Substitutions in a minibinder against a Cytobacillus methyltransferase family protein

The target is a methyltransferase family protein from Cytobacillus.

Target sequence: MQRGNDTINGWTIDLLKIEENDVLLEVGISNGSTLNRIVNNTRVGKIWGLDLSNEMIKEAKKKNKKYIEDGFVELHKGNIISLPYTDSVFDKVLSVHTLYFWTDINQGFSEIHRVLKPGGKLFLSITINHKWKKCEGQKALIYYTQTR

Starting binder sequence: NDEALEEVVEAAIELLEDLLEEAMELAESEDEKDSKENLKLLASATLAAQFIEALENGDDDAEEILKKISKSMDKDKVEKLEKAFKKYKKSKQ

Predicted complex (target, then binder):
């Protein structure tokens, strides 16, 4: 199975420093693999997942069925430019490899800023991979701390 | 033609790497001014990444994205990229 893509993104779950009862959002969950690893390996309080694709949400729901039934995972179809959440809900927001698909970058970051609690953090995984420099697996986990 | 395109892509990657490095320097700060600058750097880095993708795919959007990059950043940070892109556009004519 595809073991390399989620861990080869140049980061591990330990870098997120997830604390007990943290409320997380993952934007662009795809098939839900990263979200599943977080709930399996941390004491996260709840994790919300968002994806534009109904098909991906369907797959992610299958993968996380027990956690959804137990109330630890909640998944929605949605777009980063209009998050279906109220202000200051999340301790941490995670986005892995989704930046290339954002239709309005400033609005996306504005929405992330809005839904993060003061002191909350955004974690971005960015892959720098191109044909002229075959630096396969070049990735960054970059974060931002919300201050207001 | 390929040489001019390669030069633009290299300049864009250098810009992207510089922006990410600056963003990481601010990532731990609790200062509101640094936090706002960090977010601005991340938005600019996203634009640079989208620009590279557009160039590699031959998308017509590349010039529009470069205009957004030029508006969002200090002139001296984007000068090399703008010169390379201008040379690339001329080679396409």
């Amino acid at each position: 199975m595809q073991r390399g893509n989620d861990t080869i993104n140049g980061w591990t779950i330990d870098l997120l420093k997830i604390e007990e009862n943290d409320v997380l959002l993952e934007v662009g969950i795809s098939n839900g693999s990263t979200l599943n690893r977080i709930v399996n390996n941390t004491r996260v309080g709840k994790i919300w997942g968002l994806d534009l694709s109904n098909e991906m949400i369907k797959e992610a729901k299958k993968k996380n069925k027990k956690y959804i039934e137990d109330g630890f995972v909640e998944l929605h179809k949605g777009n980063i430019i209009s998050l279906p959440y109220t202000d200051s809900v999340f301790d941490k927001v995670l986005s892995v490899h989704t930046l290339y698909f954002w239709t309005d970058i400033n609005q996306g970051f504005s929405e992330i800023h809005r839904v993060l609690k003061p002191g909350g953090k955004l974690f971005l995984s960015i892959t720098i991979n191109h044909k002229w420099k075959k630096c396969e697996g070049q990735k960054a986990l970059i974060y931002y701390t919300q201050t207001r | 033609n390929d040489e001019a395109l390669e030069e633009v892509v290299e300049a864009a990657i250098e810009l992207l790497e510089d922006l990410l490095e600056e963003a990481m320097e601010l990532a731990e700060s609790e200062d509101e001014k640094d936090s706002k600058e960090n977010l601005k750097l991340l938005a600019s880095a996203t634009l640079a990444a989208q620009f590279i993708e557009a160039l590699e795919n031959g998308d017509d959007d590349a010039e529009e994205i470069l205009k957004k990059i030029s508006k969002s950043m200090d002139k001296d940070k984007v000068e090399k990229l703008e010169k390379a892109f201008k040379k690339y556009k001329k080679s396409k004519q």

All structures and binding effects here are computed and would need experimental confirmation.

The first variant is S35Y/L39K. Binder S35 hydrogen bonds to target Y144 and the T145 backbone, and L39 packs against target F109 and Y144. After these substitutions, the binder is predicted to hold on more loosely than the parent sequence, here the starting design. Y35 only grazes the target, and K39 trades its packing for a hydrogen bond to target S110, probably a poor exchange beside aromatic rings.

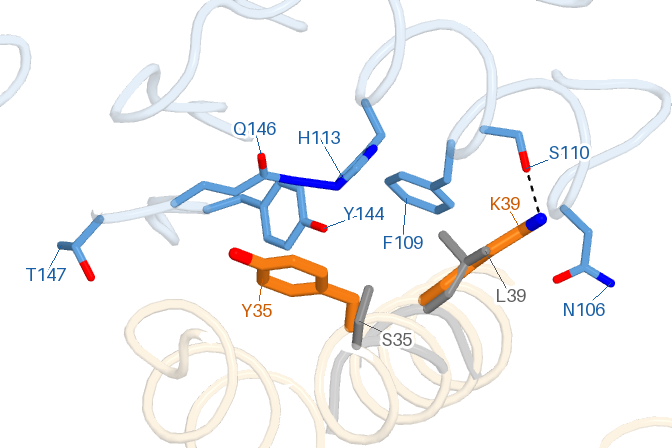
S35Y/L39K near target F109, S110 and Y144, with the old binder overlaid on the new pose, old side chains gray, new ones orange and target residues blue. Dashes in these pictures mark polar contacts in a single prediction; a bond that most other predictions lack is treated as absent in the text.

E28I/A49K replaces a hydrogen bond partner of target Y143 and an alanine against target Y100. It seems to diminish predicted affinity sharply. No reliable pose emerges, so I can only suggest the missing bond or a charge on a hydrophobic patch as causes.

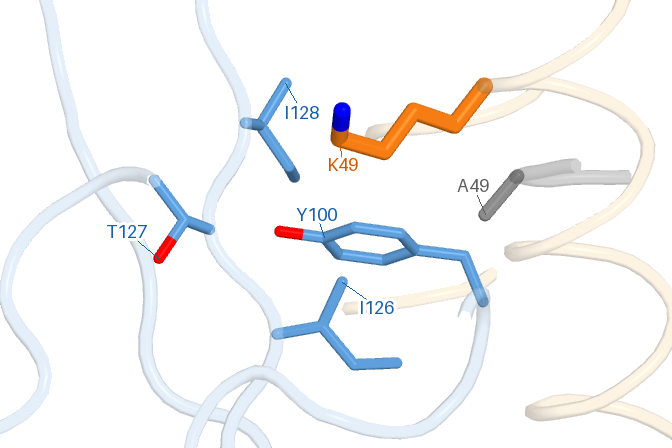
A49K near target Y100 and I126.

A23V/E28F changes the same glutamate and an alanine that skims target I142. The modelled complex seems more loosely bound. V23 packs on target I142 and F28 on Y143, but neither E28 nor binder N38 now hydrogen bonds to Y143. The added packing apparently cannot compensate.

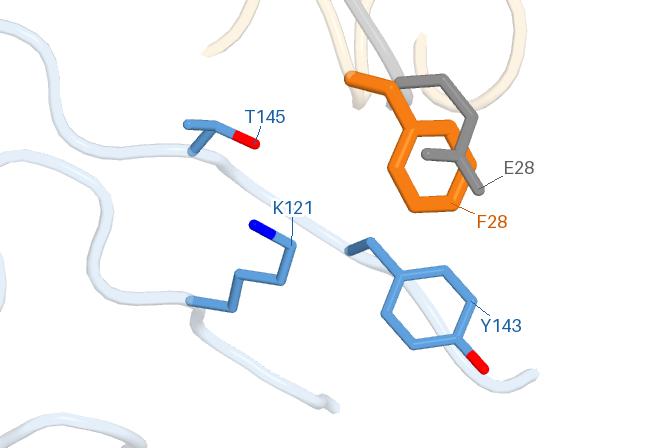
E28F near target Y143 and T145.

M24I/E28F repeats the phenylalanine and replaces a methionine lying on target I142 and Y143. Its predicted affinity trails the parent's by a wide margin. The binder cannot be placed reliably, though branched isoleucine might fit poorly against this strand.

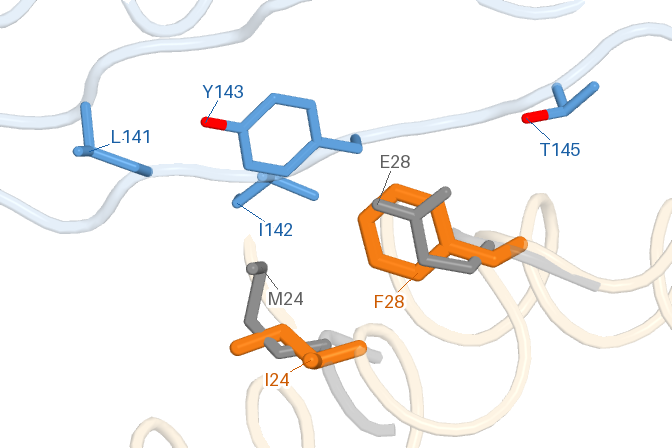
M24I/E28F near target I142 and Y143.

Next is I13N/E30M/E32V/L42V. I13 packs on target H130, both glutamates brush target T147, and L42 sits against target F109, L124 and I142. The binder is expected to hold on far more loosely. There is no trustworthy structure, but shrinking L42 and making I13 polar could both cost hydrophobic contact.

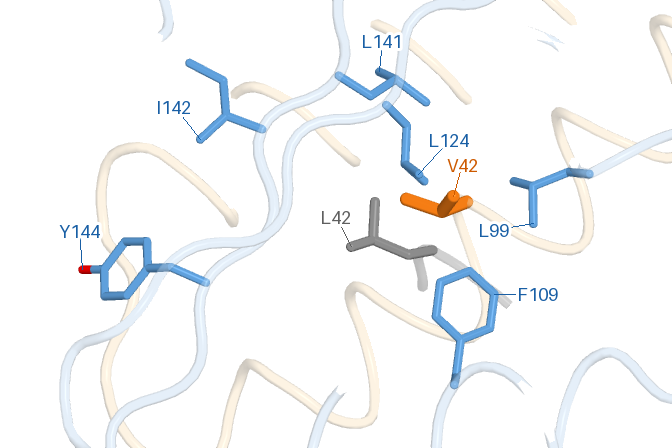
L42V near target F109, L124 and I142.

In L20I/M24N/E53R, the first two old residues pack on target I142, and E53 on target Y100. The combination seems to enhance predicted affinity and becomes the parent sequence. N24 hydrogen bonds to the target backbone at A140 and I142, I20 moves to target K139 and L141, and R53 covers target Y100 and F101. An amide can pair with exposed strand backbone as methionine cannot, although its contribution is not isolated.

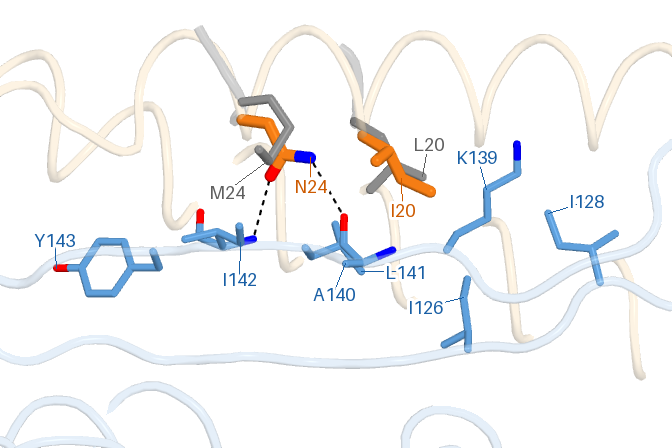
L20I/M24N near target K139, A140, L141 and I142.

A27H/L39I/R53F/E56H alters the new arginine, an alanine tucked against target I142 and Y144, a leucine now on target Y143, and a glutamate skimming target N129 and H130. The computed complex seems much more loosely bound. No dependable pose results. A27 makes a backbone hydrogen bond to target Y144, so histidine may be too large for so close an approach.

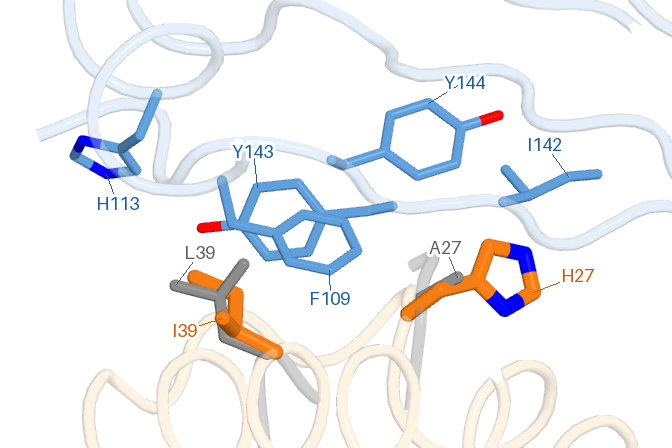
A27H/L39I near target F109, Y143 and Y144, with the variant overlaid on the earlier design's pose.

T46L/A49M/Q50K/E56L changes E56 and three residues around target L99 and Y100, including Q50, which hydrogen bonds to the target's L99 and W102 backbone. Expected affinity falls below the parent's. L46, M49 and L56 all find hydrophobic partners, but K50 keeps only the W102 bond and R53 leaves target F101. Those losses may outweigh the gains.

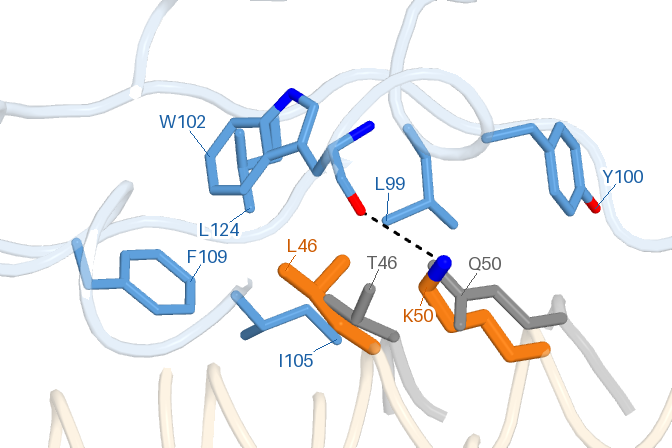
T46L/Q50K near target L99, W102, I105 and F109.

A27E/E28W replaces two neighbors that both touch target Y144. The binder is predicted to grip more loosely than its parent. W28 packs on target Y143 and Y144, but E27 has no stable contact and the backbone bond at 27 is gone, again suggesting little room there.

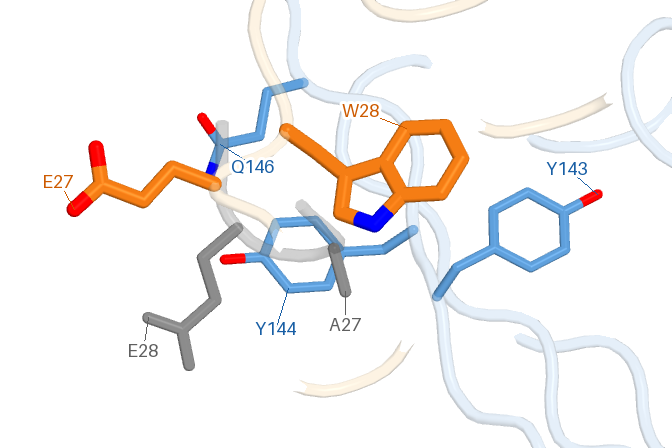
A27E/E28W near target Y143 and Y144, with the old binder overlaid on the new pose.

N24Q/Q50R changes two amides that bond to target backbone, at A140 and I142 and at L99 and W102 respectively. It seems to reduce computed affinity. R50 preserves both of its bonds while Q24 loses both, so I suspect glutamine's extra methylene spoils the geometry.

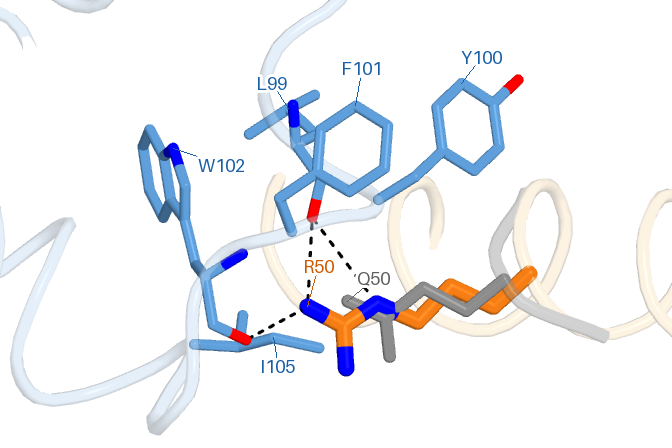
Q50R near target L99, Y100 and W102.

L5Y/L39M swaps leucines resting on target W132 and Y143. The modelled complex seems less tightly bound. M39 adds target F109, but Y5 makes no lasting contact, and leaving the tryptophan may be the cost.

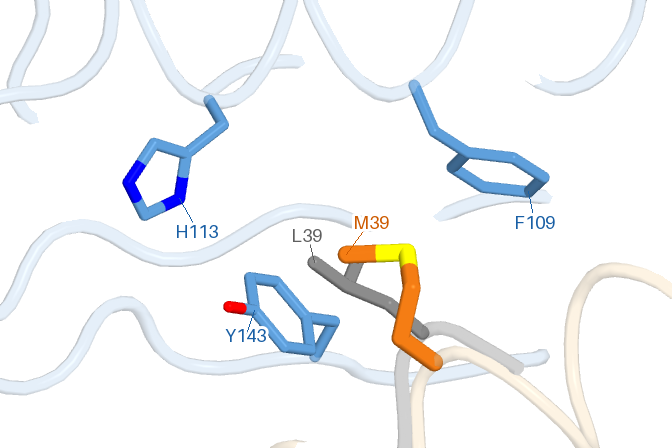
L39M near target F109 and Y143.

A43P/E56N changes two marginal contacts, A43 near target I105 and F109, and E56 near target N129. Predicted affinity exceeds the parent's, so both are carried forward. P43 packs on target I105 and F109, and N56 hydrogen bonds to the N129 backbone. Binder N38 also gains a bond to the target I142 backbone. Proline usually strains a helix, but its compact ring may fill a gap here.

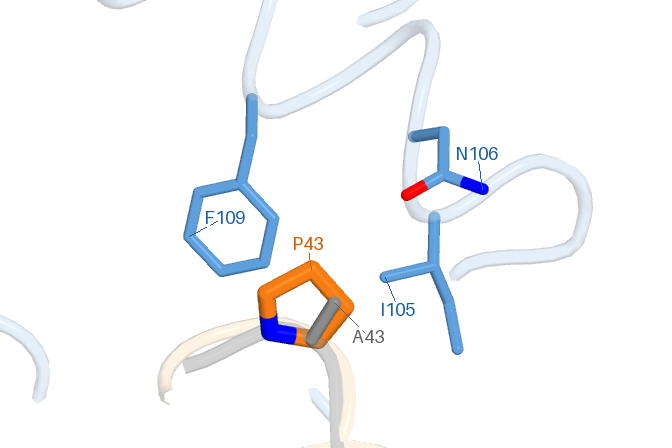
A43P near target I105, N106 and F109.

In L42M/R53Q, the leucine contacts target F109, L141 and Y143, and the arginine target Y100 and F101. The binder is expected to hold on less tightly. M42 keeps the same partners, whereas Q53 drops F101, so arginine's reach may matter.

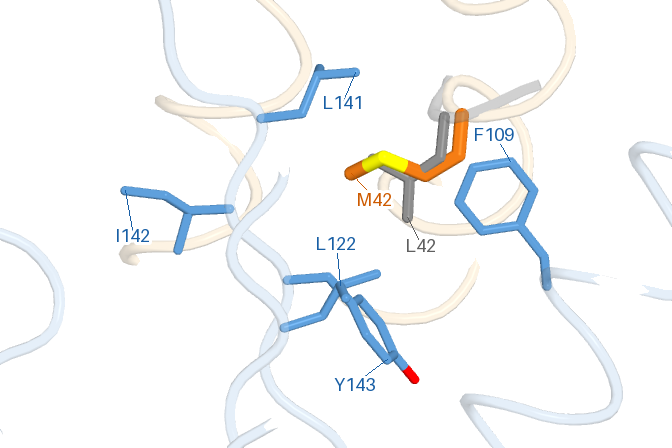
L42M near target F109, L141 and Y143.

L39F/L47Y puts aromatics in place of leucines on target Y143 and I105. It seems to raise predicted affinity and becomes the parent sequence. Y47 stays on target I105, while F39 spans target F109, H113 and Y143. A flat ring plausibly fills this aromatic cluster better than the lysine, isoleucine or methionine tried earlier, though each came with other substitutions.

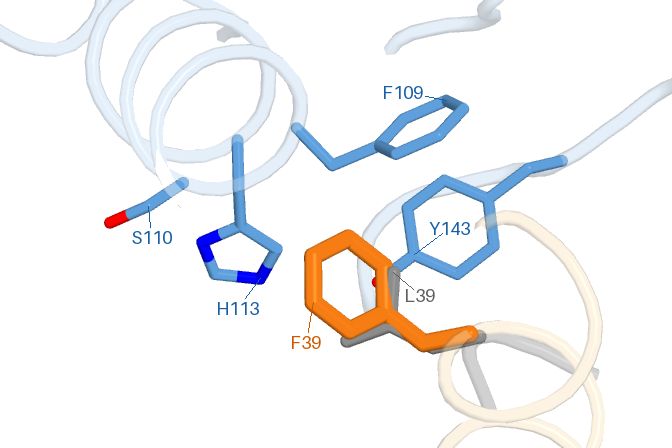
L39F near target F109, H113 and Y143.

D2L/N38L/A49V replaces an aspartate grazing target W132, the asparagine bonded to the target I142 backbone, and the alanine on target Y100. The computed complex seems far more loosely bound. L2 finds no stable partner, and although V49 packs on target L99, Y100 and I126, the binder shifts and both 38 and N24 lose their backbone bonds. Leucine cannot hydrogen bond through its side chain, so N38L may have released an anchor.

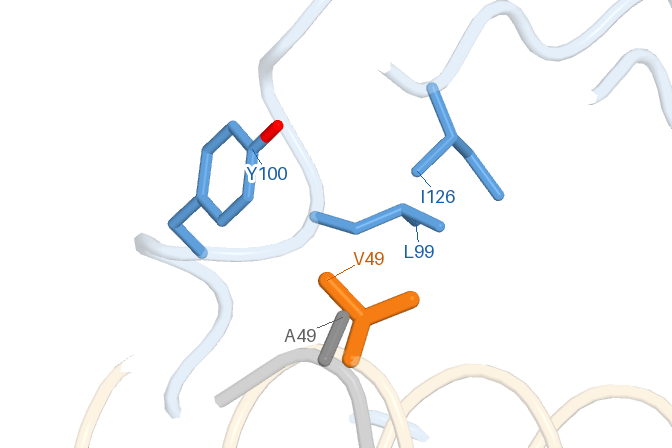
A49V near target L99, Y100 and I126.

D2E/A27S lengthens that aspartate and adds a hydroxyl to the alanine against target I142 and Y144. Predicted affinity about equals the parent's, and the parent is retained. E2 hydrogen bonds to target W132 without evident benefit, and S27 keeps alanine's contacts, presumably because it is still small.

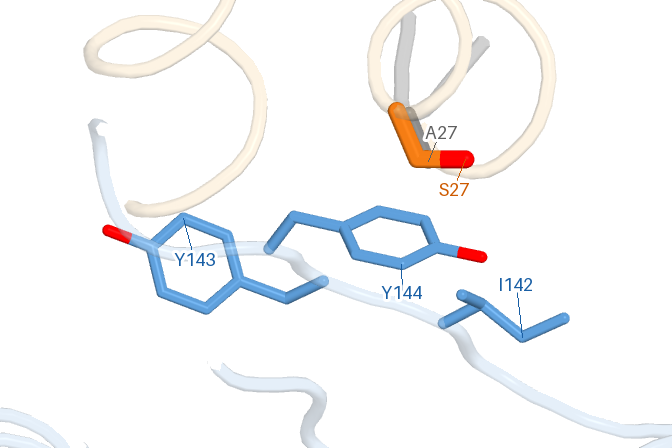
A27S near target I142 and Y144.

L5M/S35Y changes the leucine on target W132 and a serine now only brushing target Y143, Y144 and Q146. The binder is predicted to hold on more loosely. M5 stays on target W132 and Y35 packs on target Y144 and Q146, so the contacts offer no clear explanation.

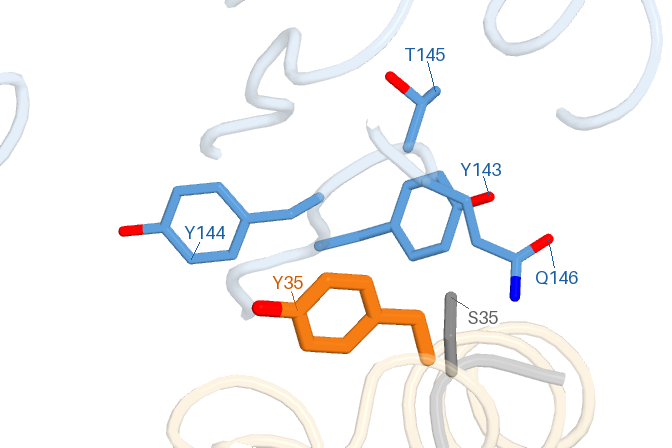
S35Y near target Y144 and Q146.

In L5A/D18E/A27S/A49L, L5 touches target W132, D18 has no stable target contact, A27 lies on target I142 and Y144, and A49 on target Y100. The set seems to enhance predicted affinity and is kept. A5 still touches W132, E18 remains uninvolved, and S27 gains a backbone bond to target T145. L49 covers target L99, Y100 and I126, while N24 moves its bonds to the target L141 and Y143 backbone. Leucine may fit its patch well, but methionine and valine also reached it in variants that lost ground, so hydrophobic contact there is evidently not enough.

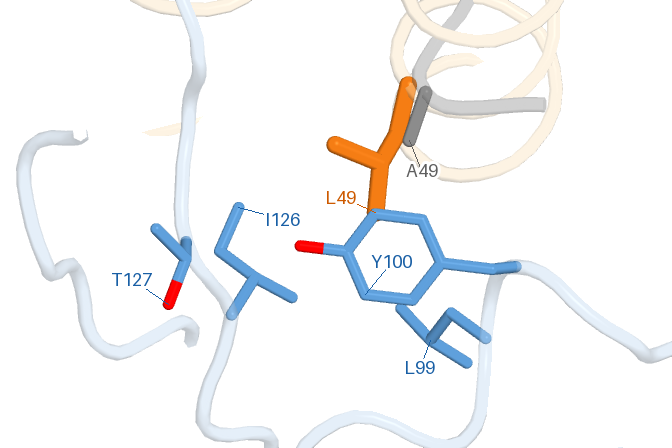
A49L near target L99, Y100 and I126.

That variant is the best overall, with a confidently modelled interface and much stronger predicted binding than the start. It carries L5A/D18E/L20I/M24N/A27S/L39F/A43P/L47Y/A49L/E53R/E56N.

Final binder sequence: NDEAAEEVVEAAIELLEELIEEANELSESEDEKDSKENFKLLPSATYALQFIRALNNGDDDAEEILKKISKSMDKDKVEKLEKAFKKYKKSKQ

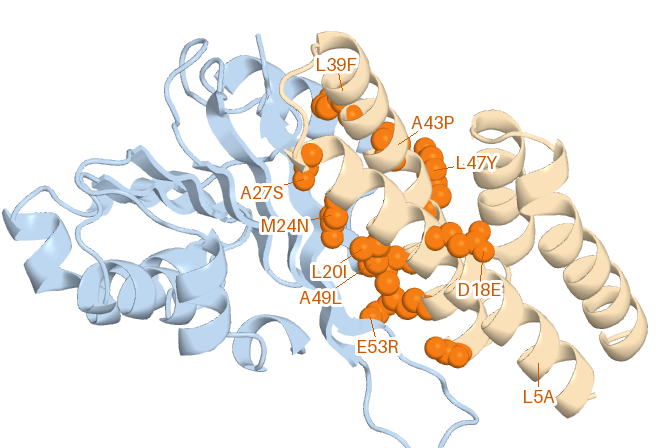
The final complex, with the target pale blue, the binder pale orange and side chains that differ from the start as orange spheres.

For this target, the predictions favor short polar side chains that bond to exposed backbone: N24, S35 and N38 along target L141 to T147, Q50 at target L99 and W102, and N56 at target N129. Between them they favor close packing, with F39, L42 and P43 on target F109, T46 and Y47 on target I105, and L49 and R53 on target Y100. The binder's first helix supplies nonpolar contacts to target W132, I128 and I142, and position 27 seems best kept as alanine or serine.

The predictions disfavor hydrophobic replacements for E28 or N38, tyrosine at 35, glutamine at 24, lysine at 39 or 49, and replacing L42 or Q50. Every variant combines substitutions, so these preferences are inferences, but extra packing repeatedly fails to make up for lost hydrogen bonds to the target backbone.